Side-chain changes in a nanobody against calpastatin

The target is calpastatin from Hymenobacter lapidarius: MGTTNNMQRFVDAQASSYQTALSEIKNGKKRSHWMWYIFPQIQGLGLSETARFYALADVREAAAYLAHPVLGSRLLEISRALLRLESADARHILGSPDDLKLKSSMTLFALVGTDPVFQQVLNKFYQGSPDDKTLRIVAAQ

The starting nanobody, numbered sequentially rather than by an antibody scheme, is: QVQLVESGGGLVQAGGSLRLSCAASGSISAAYLLGWYRQAPGKQRELVAAIMHSGSKYYADSVKGRFTLSRDNAKNTVYLQMNSLKPEDTAVYYCNVTNEDTYWGQGTQVTVSS

However plausible they look, the structures and binding effects here are computed, not measured.

The first variant changes the binder's Y to N at position 32, N to D at position 99 and T to P at position 102, and is predicted to impair binding severely. In the starting design, Y32 in CDR1 lies against the target's V59, L111 and V112, while T102 in CDR3 meets target A139. The variant cannot be placed reliably. A small polar residue may suit that greasy patch poorly, or proline may distort CDR3.

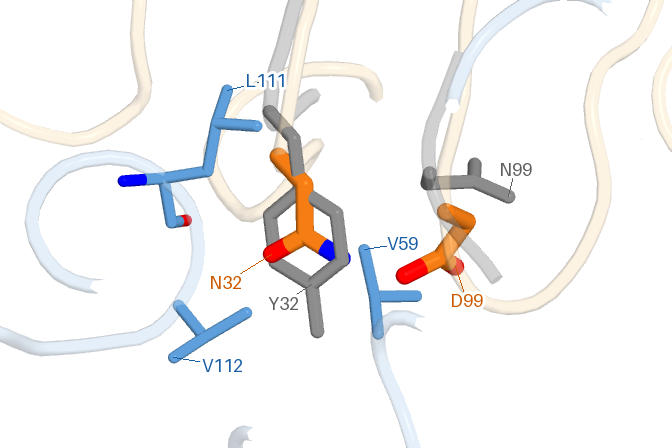
Y to N at position 32 and N to D at position 99, with old side chains gray, new ones orange and target V59, L111 and V112 blue. These views use one predicted model apiece and draw its polar contacts as dashes; only those that persist from model to model count as bonds in the text.

Changing S to A at both positions 54 and 56 is predicted to diminish binding. These CDR2 serines form hydrogen bonds, S54 with the target's Q119 and S56 with the backbone of its G128. Alanine has no hydroxyl, so both bonds disappear, though their separate costs are unclear.

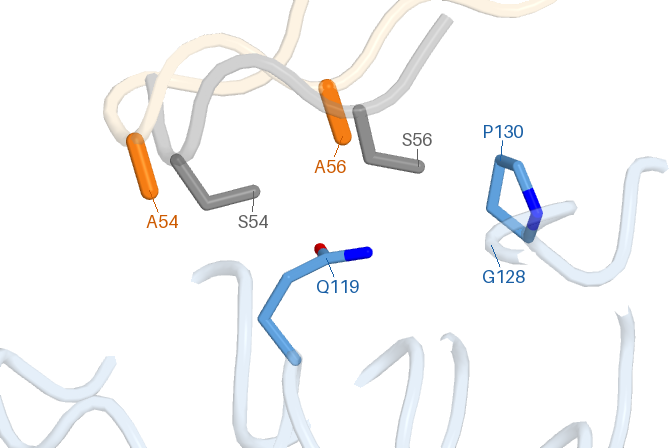
S to A at positions 54 and 56, beside target Q119, G128 and P130.

With N to L at position 96, predicted binding is essentially unchanged. This CDR3 asparagine only grazes the target's A139, and leucine finds no lasting partner, so the extra hydrophobic surface seems to go unused. The starting design remains the current lead.

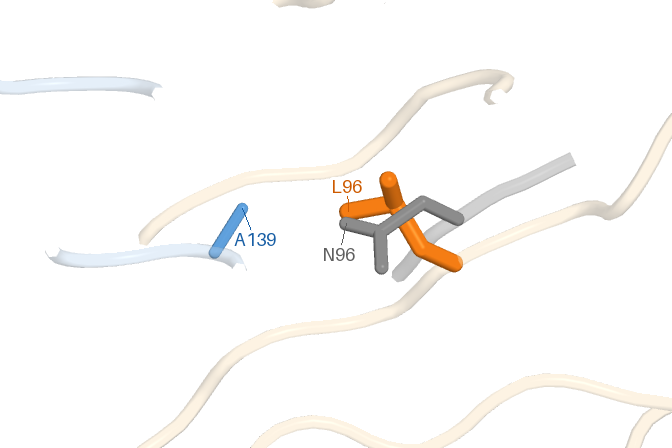
N to L at position 96, near target A139.

Together, Y to R at position 32, S to V at position 56 and K to L at position 57 are predicted to impair binding. R32 hydrogen-bonds to the backbone of target L111 and V112 but gives up tyrosine's packing against V59 and L111. V56 trades the bond to target G128 for contact with Q119, while the binder's S54 loses its hold on that glutamine. L57 has no stable partner. The disturbance in CDR2 may outweigh the new bonds.

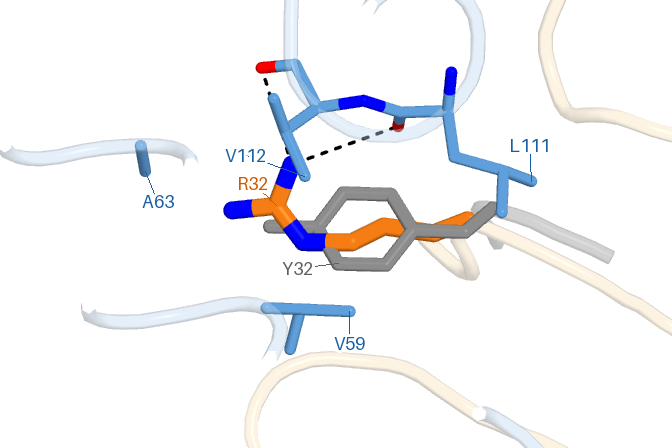
Y to R at position 32, with target V59, A63, L111 and V112.

On its own, S to R at position 56 is predicted to diminish binding sharply. Serine's hydroxyl had bonded to the target backbone at G128, and with arginine no convincing complex emerges. A likely reason is that such a long side chain cannot fit where CDR2 runs close to the target.

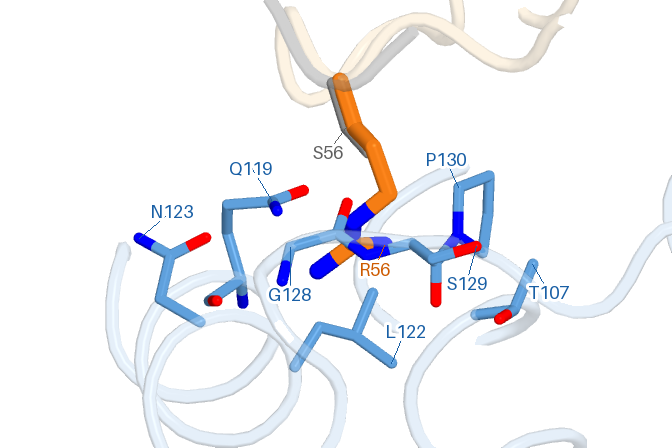
S to R at position 56, overlaid on the current lead's pose near target Q119, L122, G128 and P130.

A variant with S to P at position 56, K to E at position 57 and T to I at position 98 is predicted to impair binding greatly. I98 extends threonine's contact with target V138 to A139, and the binder's Y58 and T102 gain hydrogen bonds. But P56 rests against target Q119 without the bond to G128, and the binder's L33, L47 and M52 lose contact with target L135, R136 and P130, respectively. Proline may reshape CDR2 at the expense of that packing.

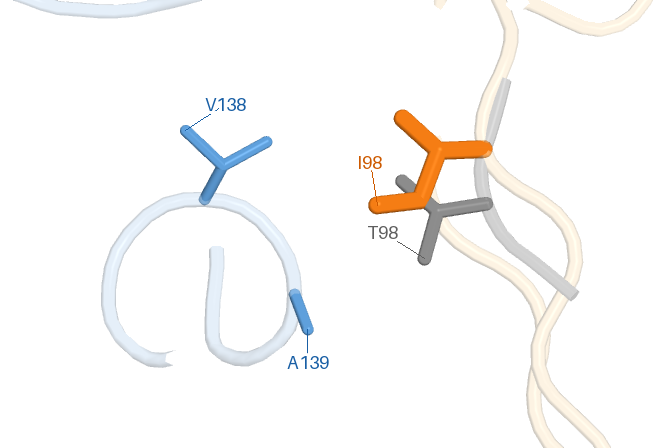
T to I at position 98, beside target V138 and A139.

Combining Y to L at position 32, Y to D at position 58 and N to R at position 96 is predicted to diminish binding drastically, leaving no trustworthy bound structure. The binder's Y58 had rested on target D132 and L135. An aspartate there removes the ring and could repel D132, although the other changes may share the blame.

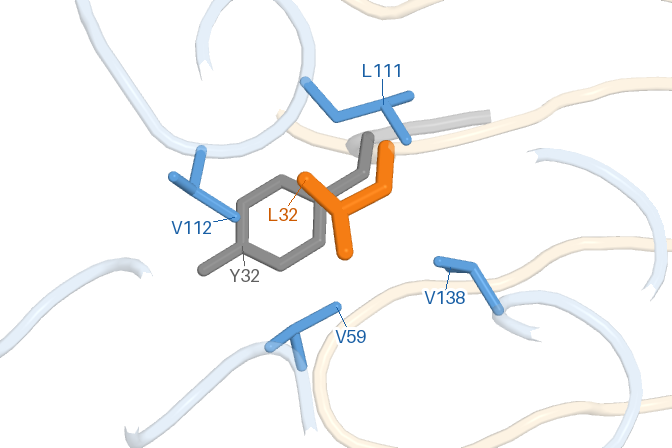
Y to L at position 32, superimposed on the current lead's pose with target V59, L111, V112 and V138.

Pairing Y to L at position 32 with D to N at position 101 is predicted to improve binding, and this variant becomes the current lead. L32 keeps only target L111 from tyrosine's patch, position 101 has no steady partner before or after, and the binder's E100 stops packing against target R60. These contacts do not explain the gain. Removing a negative charge from CDR3 might help, but neither change is tested alone.

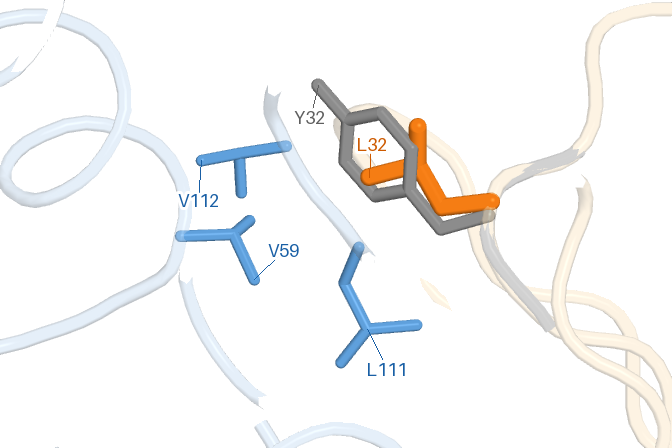
Y to L at position 32, next to target V59, L111 and V112.

Changing S to R at position 56 and T to S at position 98 is predicted to impair binding heavily, and the binder's placement becomes uncertain. T98 only skims target V138 and A139 in the current lead. Suspicion therefore falls on the arginine, which had a similarly large effect by itself.

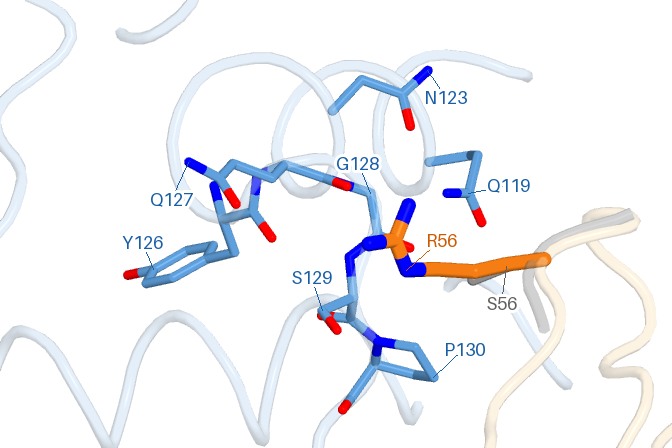
S to R at position 56, laid over the current lead's pose near target Q119, N123, G128 and P130.

The single change of S to G at position 56 is predicted to boost binding and is carried forward. Glycine gives up the hydrogen bond to target G128 and just brushes Q119. The binder's S54 gains contact with target A110, but its H53 loses backbone bonds to target A110 and L111, along with its packing on L111. The contacts alone do not account for the improvement. Glycine's small size and flexibility may let CDR2 settle with less strain.

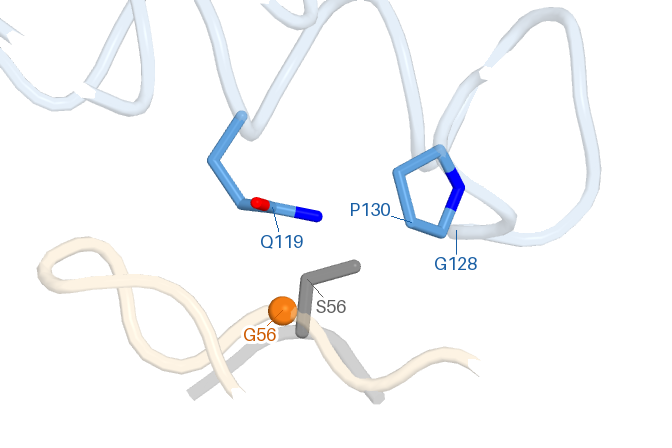
S to G at position 56, with target Q119, G128 and P130.

Next, S to W at position 54, G to Q at position 56 and T to D at position 102 are predicted to diminish binding steeply. In the current lead, S54 nestles against target A110 and bonds to Q119, while T102 bonds to the target backbone at A139 and Q141. No dependable arrangement is found for the variant. The larger residues may crowd CDR2, and aspartate may sit poorly near backbone carbonyls.

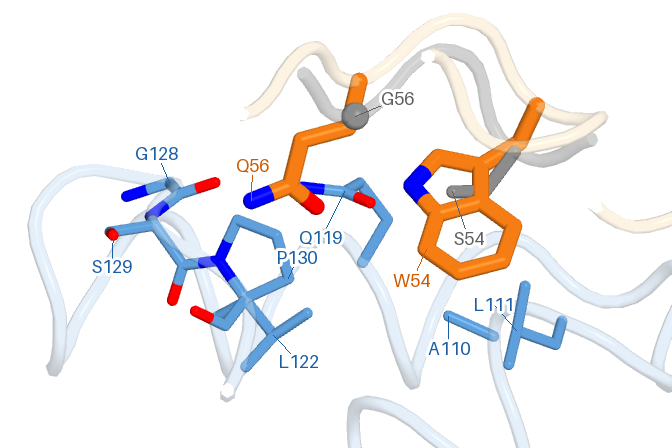
S to W at position 54 and G to Q at position 56, overlaid on the current lead's pose by target A110, Q119 and G128.

L to Y at position 33 with S to Y at position 54 is predicted to impair binding severely, with no clear way for the proteins to meet. The binder's L33 had made a hydrophobic contact with target L111 and L135, and its S54 a polar one with target Q119. Either site could be too tight for an aromatic ring.

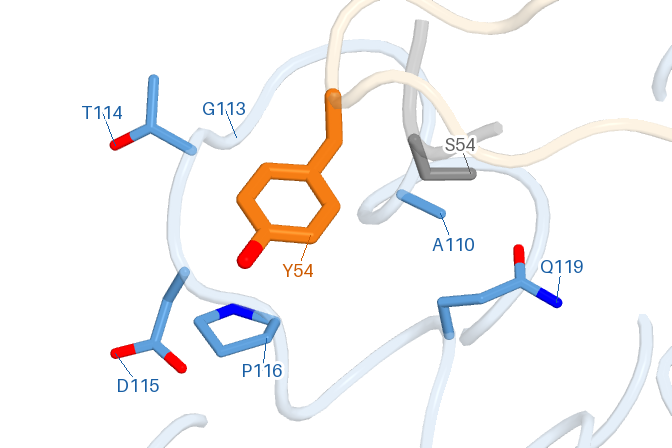
S to Y at position 54, among target A110, G113, P116 and Q119.

A variant carrying S to Q at position 54, Y to K at position 58 and T to M at position 98 is predicted to diminish binding. Q54 reaches the backbone of target A110 and G113 but loses the hydrogen bond to Q119. K58 stays against target P130 and D132 while letting go of L135, as does the binder's L47. M98 adds packing on target L111 and V138. The losses at Q119 and L135 may cost more than these additions return.

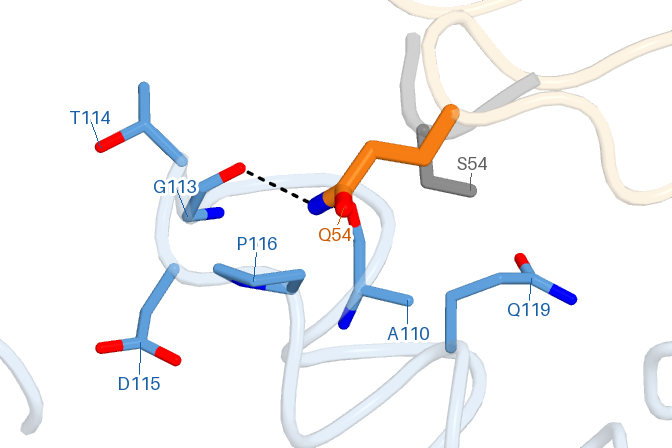
S to Q at position 54, near target A110, G113 and Q119.

Changing M to R at position 52 and N to K at position 96 is predicted to impair binding greatly, and yields no credible complex. M52 in CDR2 had sat among the target's nonpolar L111, P130 and L135, whereas the binder's N96 hardly reached the target. Burying a charge in that hydrophobic cluster is the likelier problem.

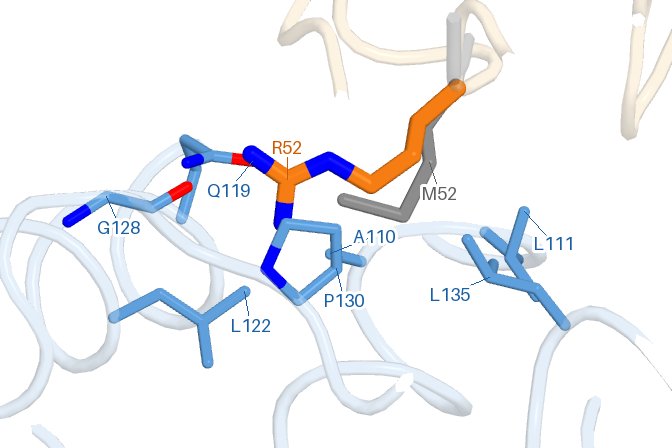
M to R at position 52, placed on the current lead's pose with target A110, L111, P130 and L135.

Changing L back to Y at position 32 leaves predicted binding about level, so the current lead keeps leucine. L32 now touches target V59, while tyrosine also covers L111 and V112 and restores packing between the binder's E100 and target R60. More contact here evidently adds little, which hints that leucine was not the main source of the earlier gain.

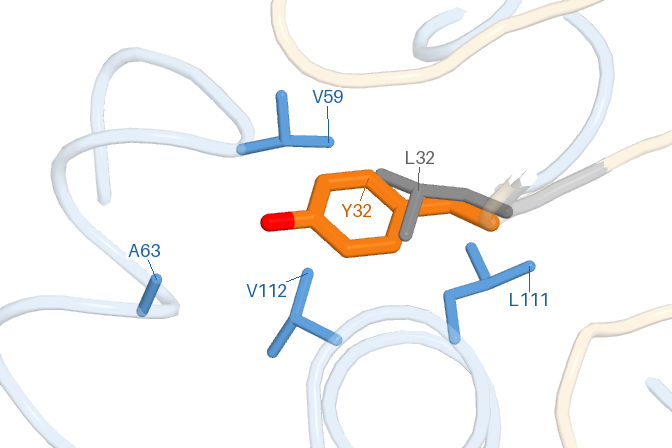
L to Y at position 32, beside target V59, A63, L111 and V112.

T to D at position 98 plus N to R at position 99 is predicted to diminish binding drastically. The old residues make only glancing contact, T98 with target V138 and A139 and N99 with target V59, and the variant has no reliable fit to inspect. Charges may be unwelcome beside these nonpolar residues, or may alter the shape of CDR3.

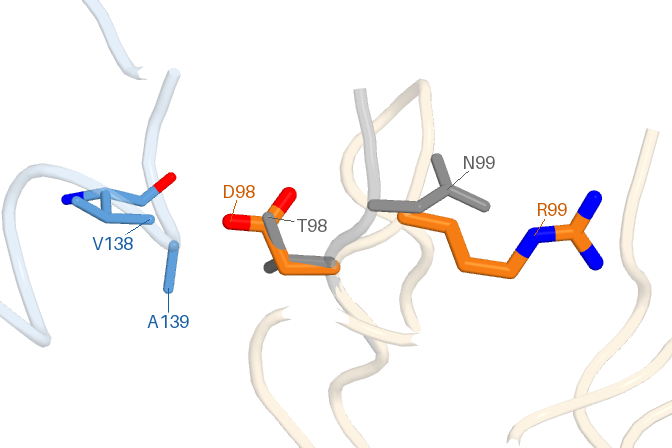
T to D at position 98 and N to R at position 99, superimposed on the current lead's pose near target V138 and A139.

Together, L to K at position 32, E to Y at position 100 and T to S at position 102 are predicted to boost binding, and all are kept. E100 had formed a salt bridge with target R60, whereas Y100 spreads across V59, R60 and A63 on that helix. K32 only grazes target L111 and V112. S102 retains the packing and backbone bond at target A139 but not the bond to Q141. Elsewhere, the binder's H53 regains its backbone bonds to target A110 and L111, while its Y58 slips off target L135. The ring's broad contact is an appealing explanation, but the credit cannot be assigned to one change.

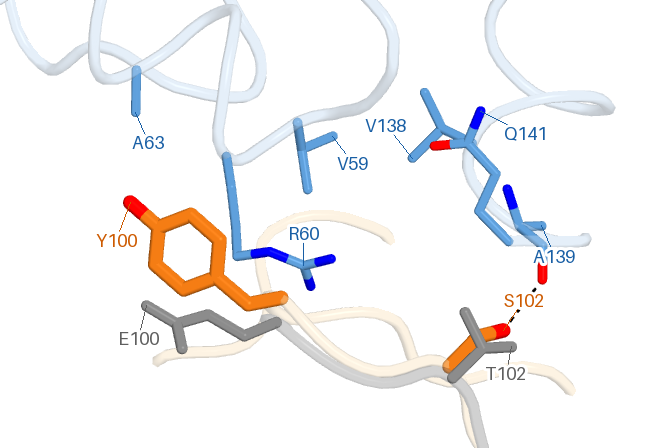
E to Y at position 100 and T to S at position 102, with target V59, R60, A63, A139 and Q141.

That variant is the best overall, and is predicted to bind far better than the starting design: QVQLVESGGGLVQAGGSLRLSCAASGSISAAKLLGWYRQAPGKQRELVAAIMHSGGKYYADSVKGRFTLSRDNAKNTVYLQMNSLKPEDTAVYYCNVTNYNSYWGQGTQVTVSS

It carries Y to K at position 32, S to G at position 56, E to Y at position 100, D to N at position 101 and T to S at position 102, and its interface is modelled with confidence.

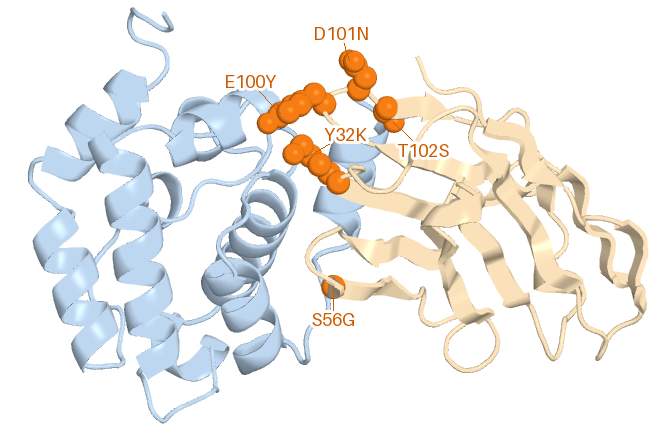
The whole final complex, with the target pale blue, the binder pale orange and side chains that differ from the start as orange spheres.

For this target, the predictions favor a hydrophobic center, with the binder's L33 and M52 against target L111 and L135. Around it, the binder's L47 and Y58 cover the target near D132, and its framework residues Y37 and W104 meet target A139. In CDR2 they favor H53 bonding to the target backbone at A110, L111 and G113, then serine at position 54 and glycine at position 56, both bonding to target Q119, the glycine through its backbone. In CDR3, the favored combination puts an aromatic ring at position 100 against the helix bearing target R60, and a small hydroxyl side chain at position 102 beside target A139. Binder position 32 is more forgiving, with tyrosine, leucine and lysine all appearing in leads.

The clearest thing to avoid is a bulky residue such as arginine at position 56. On the less direct evidence of combined changes, the predictions also disfavor large side chains at position 54 and charges at positions 52, 58, 98 and 99. Extra contacts alone do not ensure better predicted binding, especially when they come at the expense of the packing around target L135.